# Fitting a nanobody to Gp35

How can a binder grip a surface that mixes oily side chains, negative charges and exposed amides? This site on Gp35, from an unclassified Caudoviricetes phage, sets methionines, a valine and a phenylalanine among glutamates, a glutamine and loop backbone. Covering the nonpolar groups is favorable, but polar groups buried alongside them need partners to replace water.

Target sequence: MPRKSEGAGSKLPPFFDRQKFLHQTRNMTQMEVAEVIGKSQSYISYIKSGKVEILTNDVTPLINQGFGRAEDYINEKYL

Starting nanobody: EVQLVESGGGVVQPGGSLRLSCVASRIISSIGAMAWYRQTPGNQRDWLATILRGGNTQYADSVKGRFTVSRDNAKNTVYLQMNSLRPEDTALYYCRDVVKNYWGQGTLVTVSS

Here is the predicted structure of the unmutated complex.
Amino acid sequence: MPRKSEGAGSKLPPFFDRQKFLHQTRNMTQMEVAEVIGKSQSYISYIKSGKVEILTNDVTPLINQGFGRAEDYINEKYL
Amino acid sequence: EVQLVESGGGVVQPGGSLRLSCVASRIISSIGAMAWYRQTPGNQRDWLATILRGGNTQYADSVKGRFTVSRDNAKNTVYLQMNSLRPEDTALYYCRDVVKNYWGQGTLVTVSS
């Protein structure tokens, strides 16, 4: 899985798409998202603002609870 | 100690209905996201339904339209209403506290003529 790299900008696009994540969680409160993925509400805020990259461990629990399939989170560039 | 207790399983004819309950211990001061699963011998537990703290639900395609999950937060209880039961619904049914990853011991549902 790609991870956000430190430093200057010849890196691949992120594997998971932030806007798709927001779409898949649009009917959930931030607390509910945090509960499902096992993170803090602050972490969800960082995802929303783009301060952290979305990781496999953020997406898998959502899929496991019926919120989309893997392709519904993956950046179109990798599909 | 047991944190979740399922009940309501039994033997029912095809086309019948059952309502399962899952009561969380008062040590779990409030339930968050809760889910139902089922398991047949030799297979993994299959996800069936999730209910979020706010009451929103998601269902597996195999049960959508036939099963309904609901919650009573005052009783720390989640329910699974199962209608139009089929022989392939025969399984051990588990509830799960998604946040704390607690599982009950399961309640057996047998759908048979």

All structures and outcomes here come from prediction, and none from experiment. Each trial alters the incumbent, the best design so far, and every change is in the binder. Numbering runs sequentially along each chain, without an antibody scheme.

## Q58V

Q58 in CDR2 rests against the target's G66 and F67. Does valine here compromise recognition?

Yes, predicted recognition is severely compromised, and no reliable pose emerges. This target loop may prefer an amide to a branched hydrocarbon.

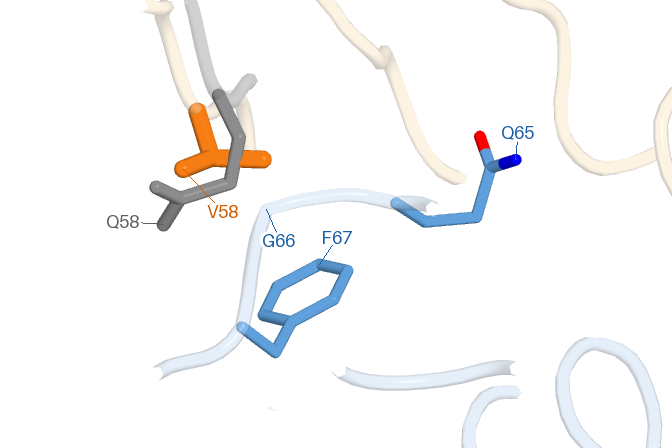
Q58V beside target Q65, G66 and F67, with the old side chain gray, the new one orange and target residues blue. Only one of the repeated predictions is pictured each time, with dashes for its possible hydrogen bonds; only those that persist from model to model count as bonds in the text.

## L52N+V98I

L52 in CDR2 lies against target M28, E32 and F67, while V98 in CDR3 meets target Q65. Following L52N+V98I, how does the binder compare with the incumbent?

It is predicted to bind far worse, and its placement is uncertain. Asparagine probably suits the methionine and phenylalanine poorly, though either change could be responsible.

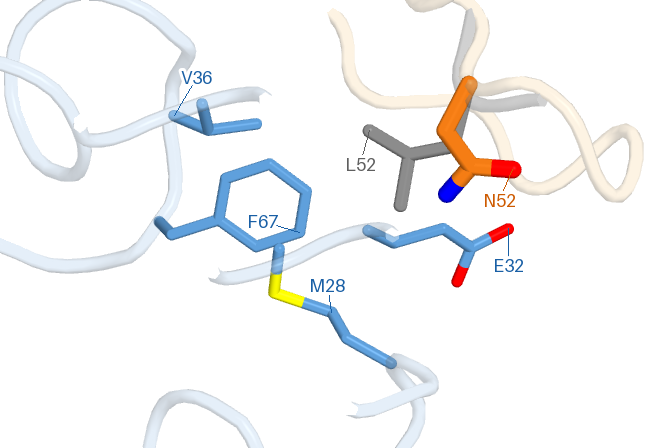
L52N laid onto the earlier pose, with target M28, E32, V36 and F67.

## A33P+Q58F

A33 in CDR1 grazes target E35 and V36, and binder Q58 contacts target G66 and F67. What does A33P+Q58F do to the strength of the complex?

It greatly weakens the modelled complex, leaving no dependable contacts. Proline may strain CDR1, or phenylalanine may crowd the target loop.

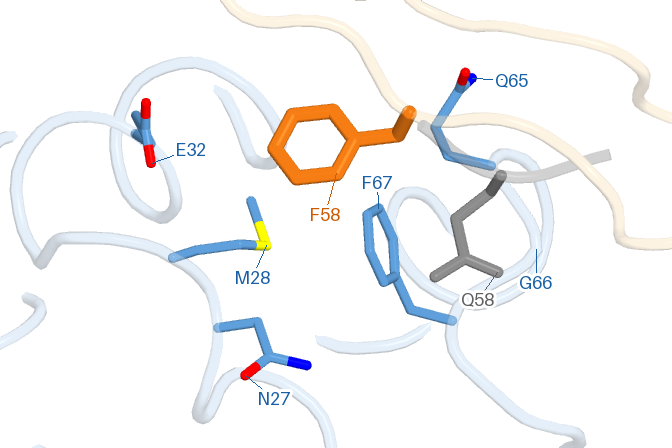
Q58F with target residues including Q65, G66 and F67.

## T50Q+R53N

In CDR2, T50 hydrogen-bonds to target Q65, while R53 touches target M31 and forms a salt bridge with E35. Does T50Q+R53N compromise recognition?

Yes, computed recognition falls sharply, with no trustworthy pose. Likely causes are the missing positive charge opposite target E35 and a glutamine too long for threonine's place.

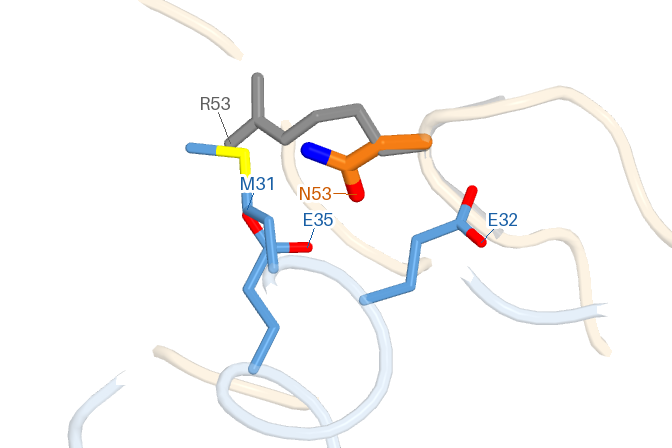
R53N laid onto the earlier pose, with target M31, E32 and E35.

## T50A+V98R

Binder T50 and V98 both touch target Q65, the threonine adding a hydrogen bond. After T50A+V98R, how does binding compare with the incumbent's?

It is expected to be far worse, and the geometry is unresolved. Alanine lacks the bonding hydroxyl and arginine adds a bulky charge, so either might disturb the fit around Q65.

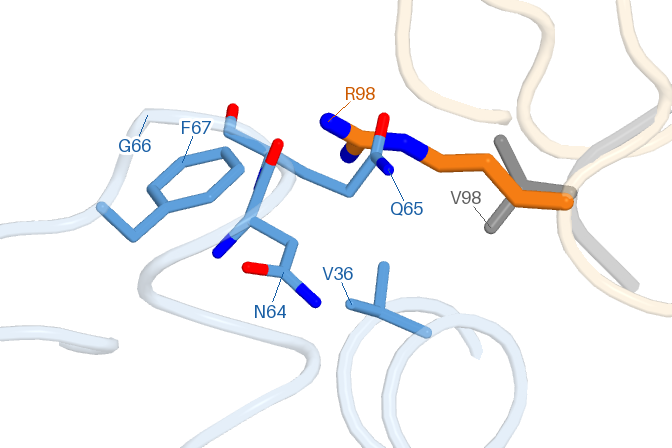
V98R laid onto the earlier pose, near target V36, N64 and Q65.

## L52R

Binder L52 sits among target M28, E32 and F67. What does arginine here do to the strength of the complex?

It weakens it drastically in the prediction, and no convincing arrangement appears. Arginine could in principle pair with E32, but its charge probably fits badly beside the two nonpolar residues.

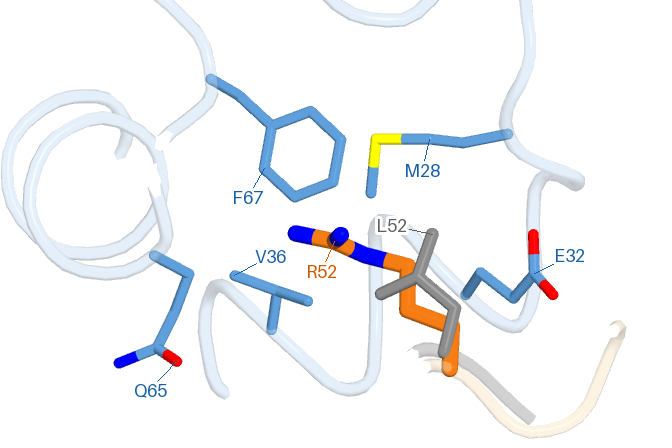
L52R laid onto the earlier pose, near target M28, E32 and F67.

## R96Q

R96 in CDR3 only brushes target Q65. Does glutamine here compromise recognition?

Yes, predicted recognition is compromised. Q96 still brushes Q65, but the binder's framework residue Y37 loses its hydrogen bond to that glutamine. The arginine may therefore help position its neighbors while making little contact itself.

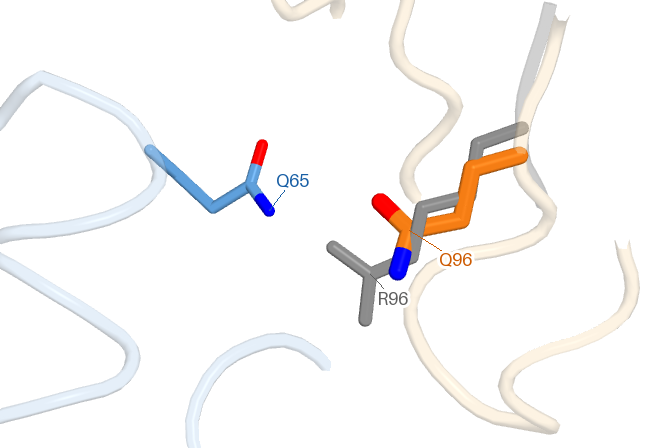
R96Q beside target Q65.

## L52A+G54S

Binder L52 contacts target M28, E32 and F67, and the backbone of G54 in CDR2 hydrogen-bonds to E32. Following L52A+G54S, how does the binder compare with the incumbent?

It is modelled to bind far worse, without a settled pose. Alanine may leave a cavity, and serine may disfavor a backbone shape open to glycine. The trial cannot separate these effects.

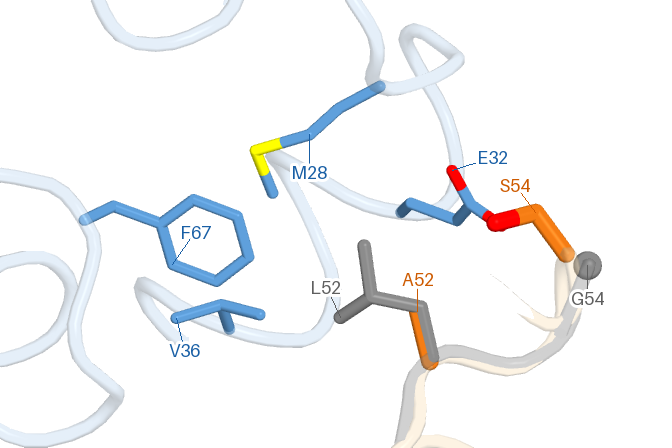
L52A+G54S laid onto the earlier pose, with target M28, E32, V36 and F67.

## L52F

Binder L52 offers a branched aliphatic side chain to target M28, E32 and F67. What does phenylalanine here do to the strength of the complex?

It weakens the predicted complex severely, and the binder cannot be placed reliably. Since smaller, polar and charged replacements also fare badly, this spot seems to need leucine's shape as well as its hydrophobicity.

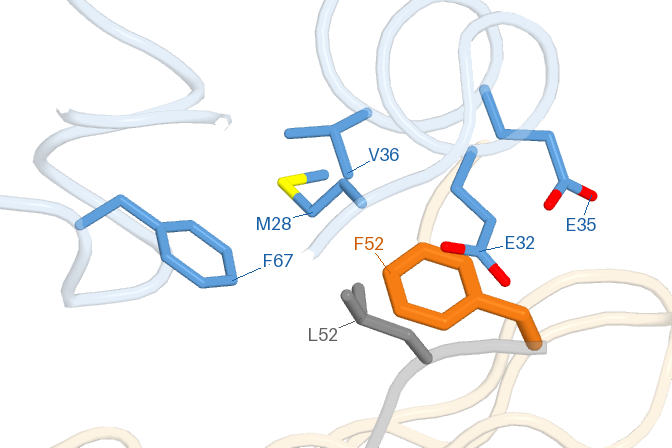
L52F among target M28, E32, E35, V36 and F67.

## A33V+Q58N

Binder A33 scarcely reaches target E35 and V36, while binder Q58 leans on target G66 and F67. Does A33V+Q58N compromise recognition?

No, predicted recognition improves, and this variant replaces the starting design as incumbent. V33 now nestles against E35 and V36. N58 keeps the loop contacts and adds hydrogen bonds to the backbone of target Q65 and G66. Valine plausibly fills a gap while the shorter amide aligns better, but neither can be credited alone.

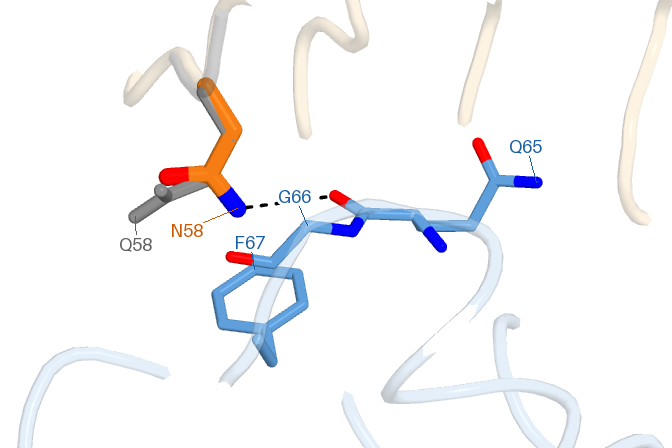
Q58N beside target Q65, G66 and F67.

## K100R

K100 in CDR3 makes no lasting contact with the target. Following K100R, how does the binder compare with the incumbent?

It is predicted to bind better, so K100R is carried forward. R100 keeps the positive charge and likewise has no consistent target partner, so the contacts do not explain the gain.

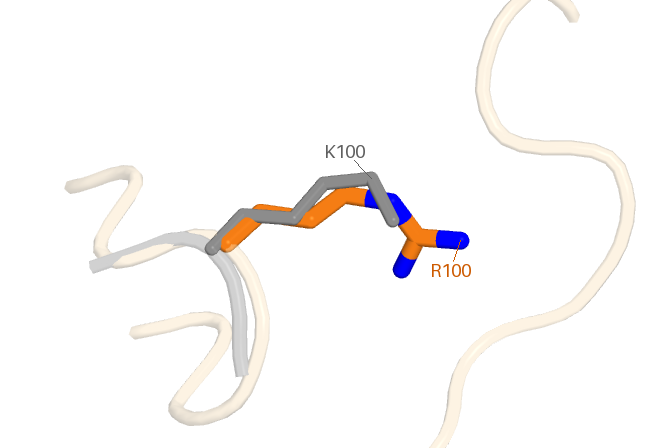
K100R, with no target residue close enough to draw.

## N56L+N58Y

In CDR2, N56 hydrogen-bonds to the backbone of target N27, and N58 to that of target Q65 and G66. What does N56L+N58Y do to the strength of the complex?

It greatly weakens the computed complex, leaving no credible pose. Both amides are removed together, but tyrosine's result echoes those of valine and phenylalanine, suggesting that position 58 favors an amide.

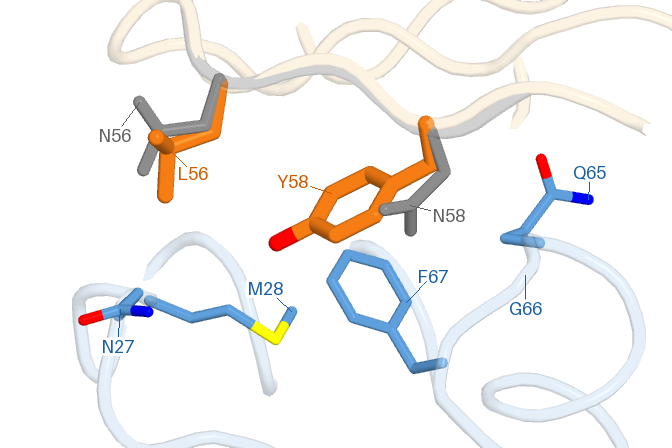
N56L+N58Y laid onto the earlier pose, with target N27, M28, Q65, G66 and F67.

## V98F+V99A

In CDR3, V98 touches target Q65 and V99 touches target E35. Does V98F+V99A compromise recognition?

No, modelled recognition improves, and both changes join the incumbent. F98 spans target E35, V36 and Q65, while A99 still meets E35. Elsewhere, binder V33 gains contact with target E32 and a backbone hydrogen bond to E35, and framework W47 gains a hydrogen bond to target Q65. The ring may bridge the two helical stretches while alanine makes room, although neither change is tested alone.

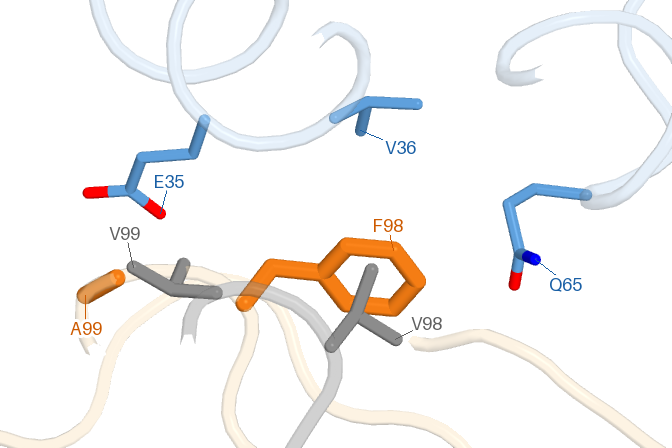
V98F+V99A with target E35, V36 and Q65.

## N56G

In the present incumbent, N56 only skims target N27. Following N56G, how does binding compare?

It is predicted to be comparable, and the incumbent keeps N56. G56 has no persistent target contact, so the asparagine side chain appears dispensable in this design.

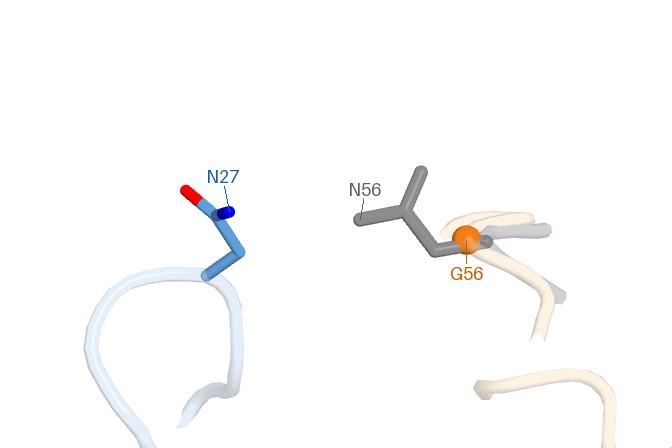
N56G beside target N27.

## G54D+T57A

Binder G54 hydrogen-bonds through its backbone to target E32, whereas T57, also in CDR2, has no regular target partner. What does G54D+T57A do to the strength of the complex?

It weakens the predicted complex greatly. Neither new residue holds a target contact, and binder R53 no longer rests against E32. Aspartate may repel that glutamate or reshape the turn. A need for glycine would also fit the serine variant, though both trials carry a second change.

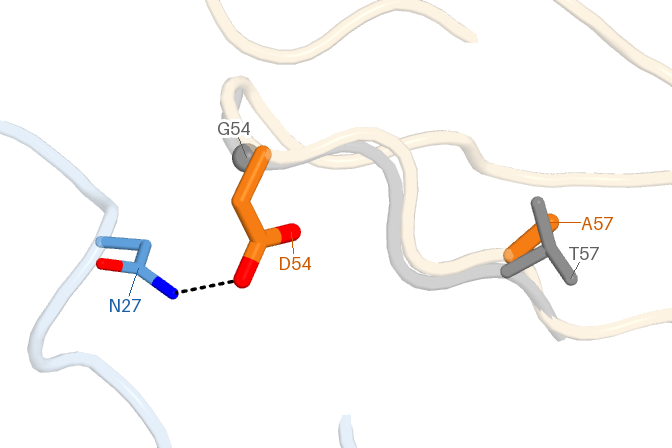
G54D+T57A near target N27, with the old binder laid onto the new pose.

## T50I

Binder T50 lies against target Q65 and hydrogen-bonds to it. Does isoleucine here compromise recognition?

Yes, predicted recognition suffers badly, and the incumbent stays. I50 touches target Q65 and F67, but the hydrogen bond is gone. Binder N58 loses its bond to the Q65 backbone and its contact with F67, and binder V33 parts from target V36. Together with the alanine and glutamine variants, this suggests that a small side chain with a hydroxyl fits best.

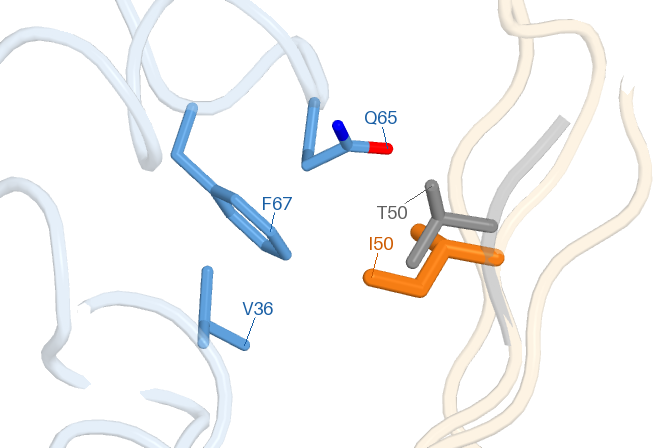
T50I with target V36, Q65 and F67.

## A33V+Q58N+V98F+V99A+K100R

The best design overall carries these changes. It is predicted to bind far better than the starting nanobody, and its interface is modelled with confidence.

Final sequence: EVQLVESGGGVVQPGGSLRLSCVASRIISSIGVMAWYRQTPGNQRDWLATILRGGNTNYADSVKGRFTVSRDNAKNTVYLQMNSLRPEDTALYYCRDFARNYWGQGTLVTVSS

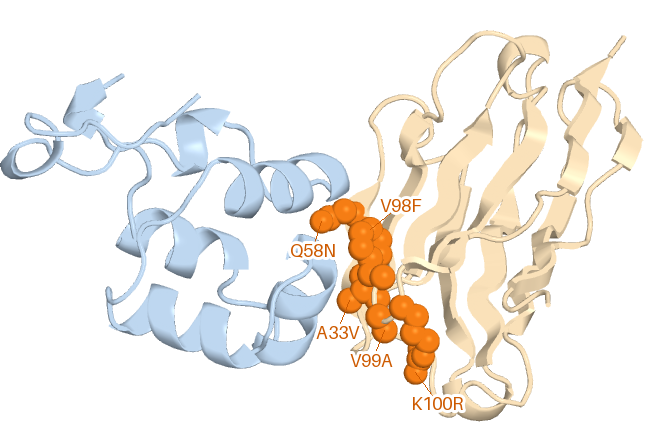
The whole final complex, with the target pale blue, the binder pale orange and side chains that differ from the start as orange spheres.

## What Gp35 wants from a binder

The predictions favor surrounding target Q65 with hydrogen-bond partners: binder Y37, W47 and the compact hydroxyl of T50, with R96 apparently in support. Beside them, the short amide of binder N58 suits the backbone of target Q65 and G66.

Along the target's acidic helix, they favor leucine at binder position 52, covering target M28, E32 and F67. Binder R53 supplies a positive charge for target E35, and G54 offers its backbone to target E32. A modest nonpolar side chain at binder position 33 and an aromatic ring at 98, next to a small residue at 99, complete the packing, though this evidence comes from paired changes. Arginine is favored at 100 for no evident reason, and 56 tolerates glycine.

The predictions argue against hydrophobic or aromatic residues at binder position 58, a ring or charge at 52, and removing the hydroxyl at 50 or the arginine at 96. Less certainly, they disfavor replacing binder R53 or G54, or introducing proline at 33.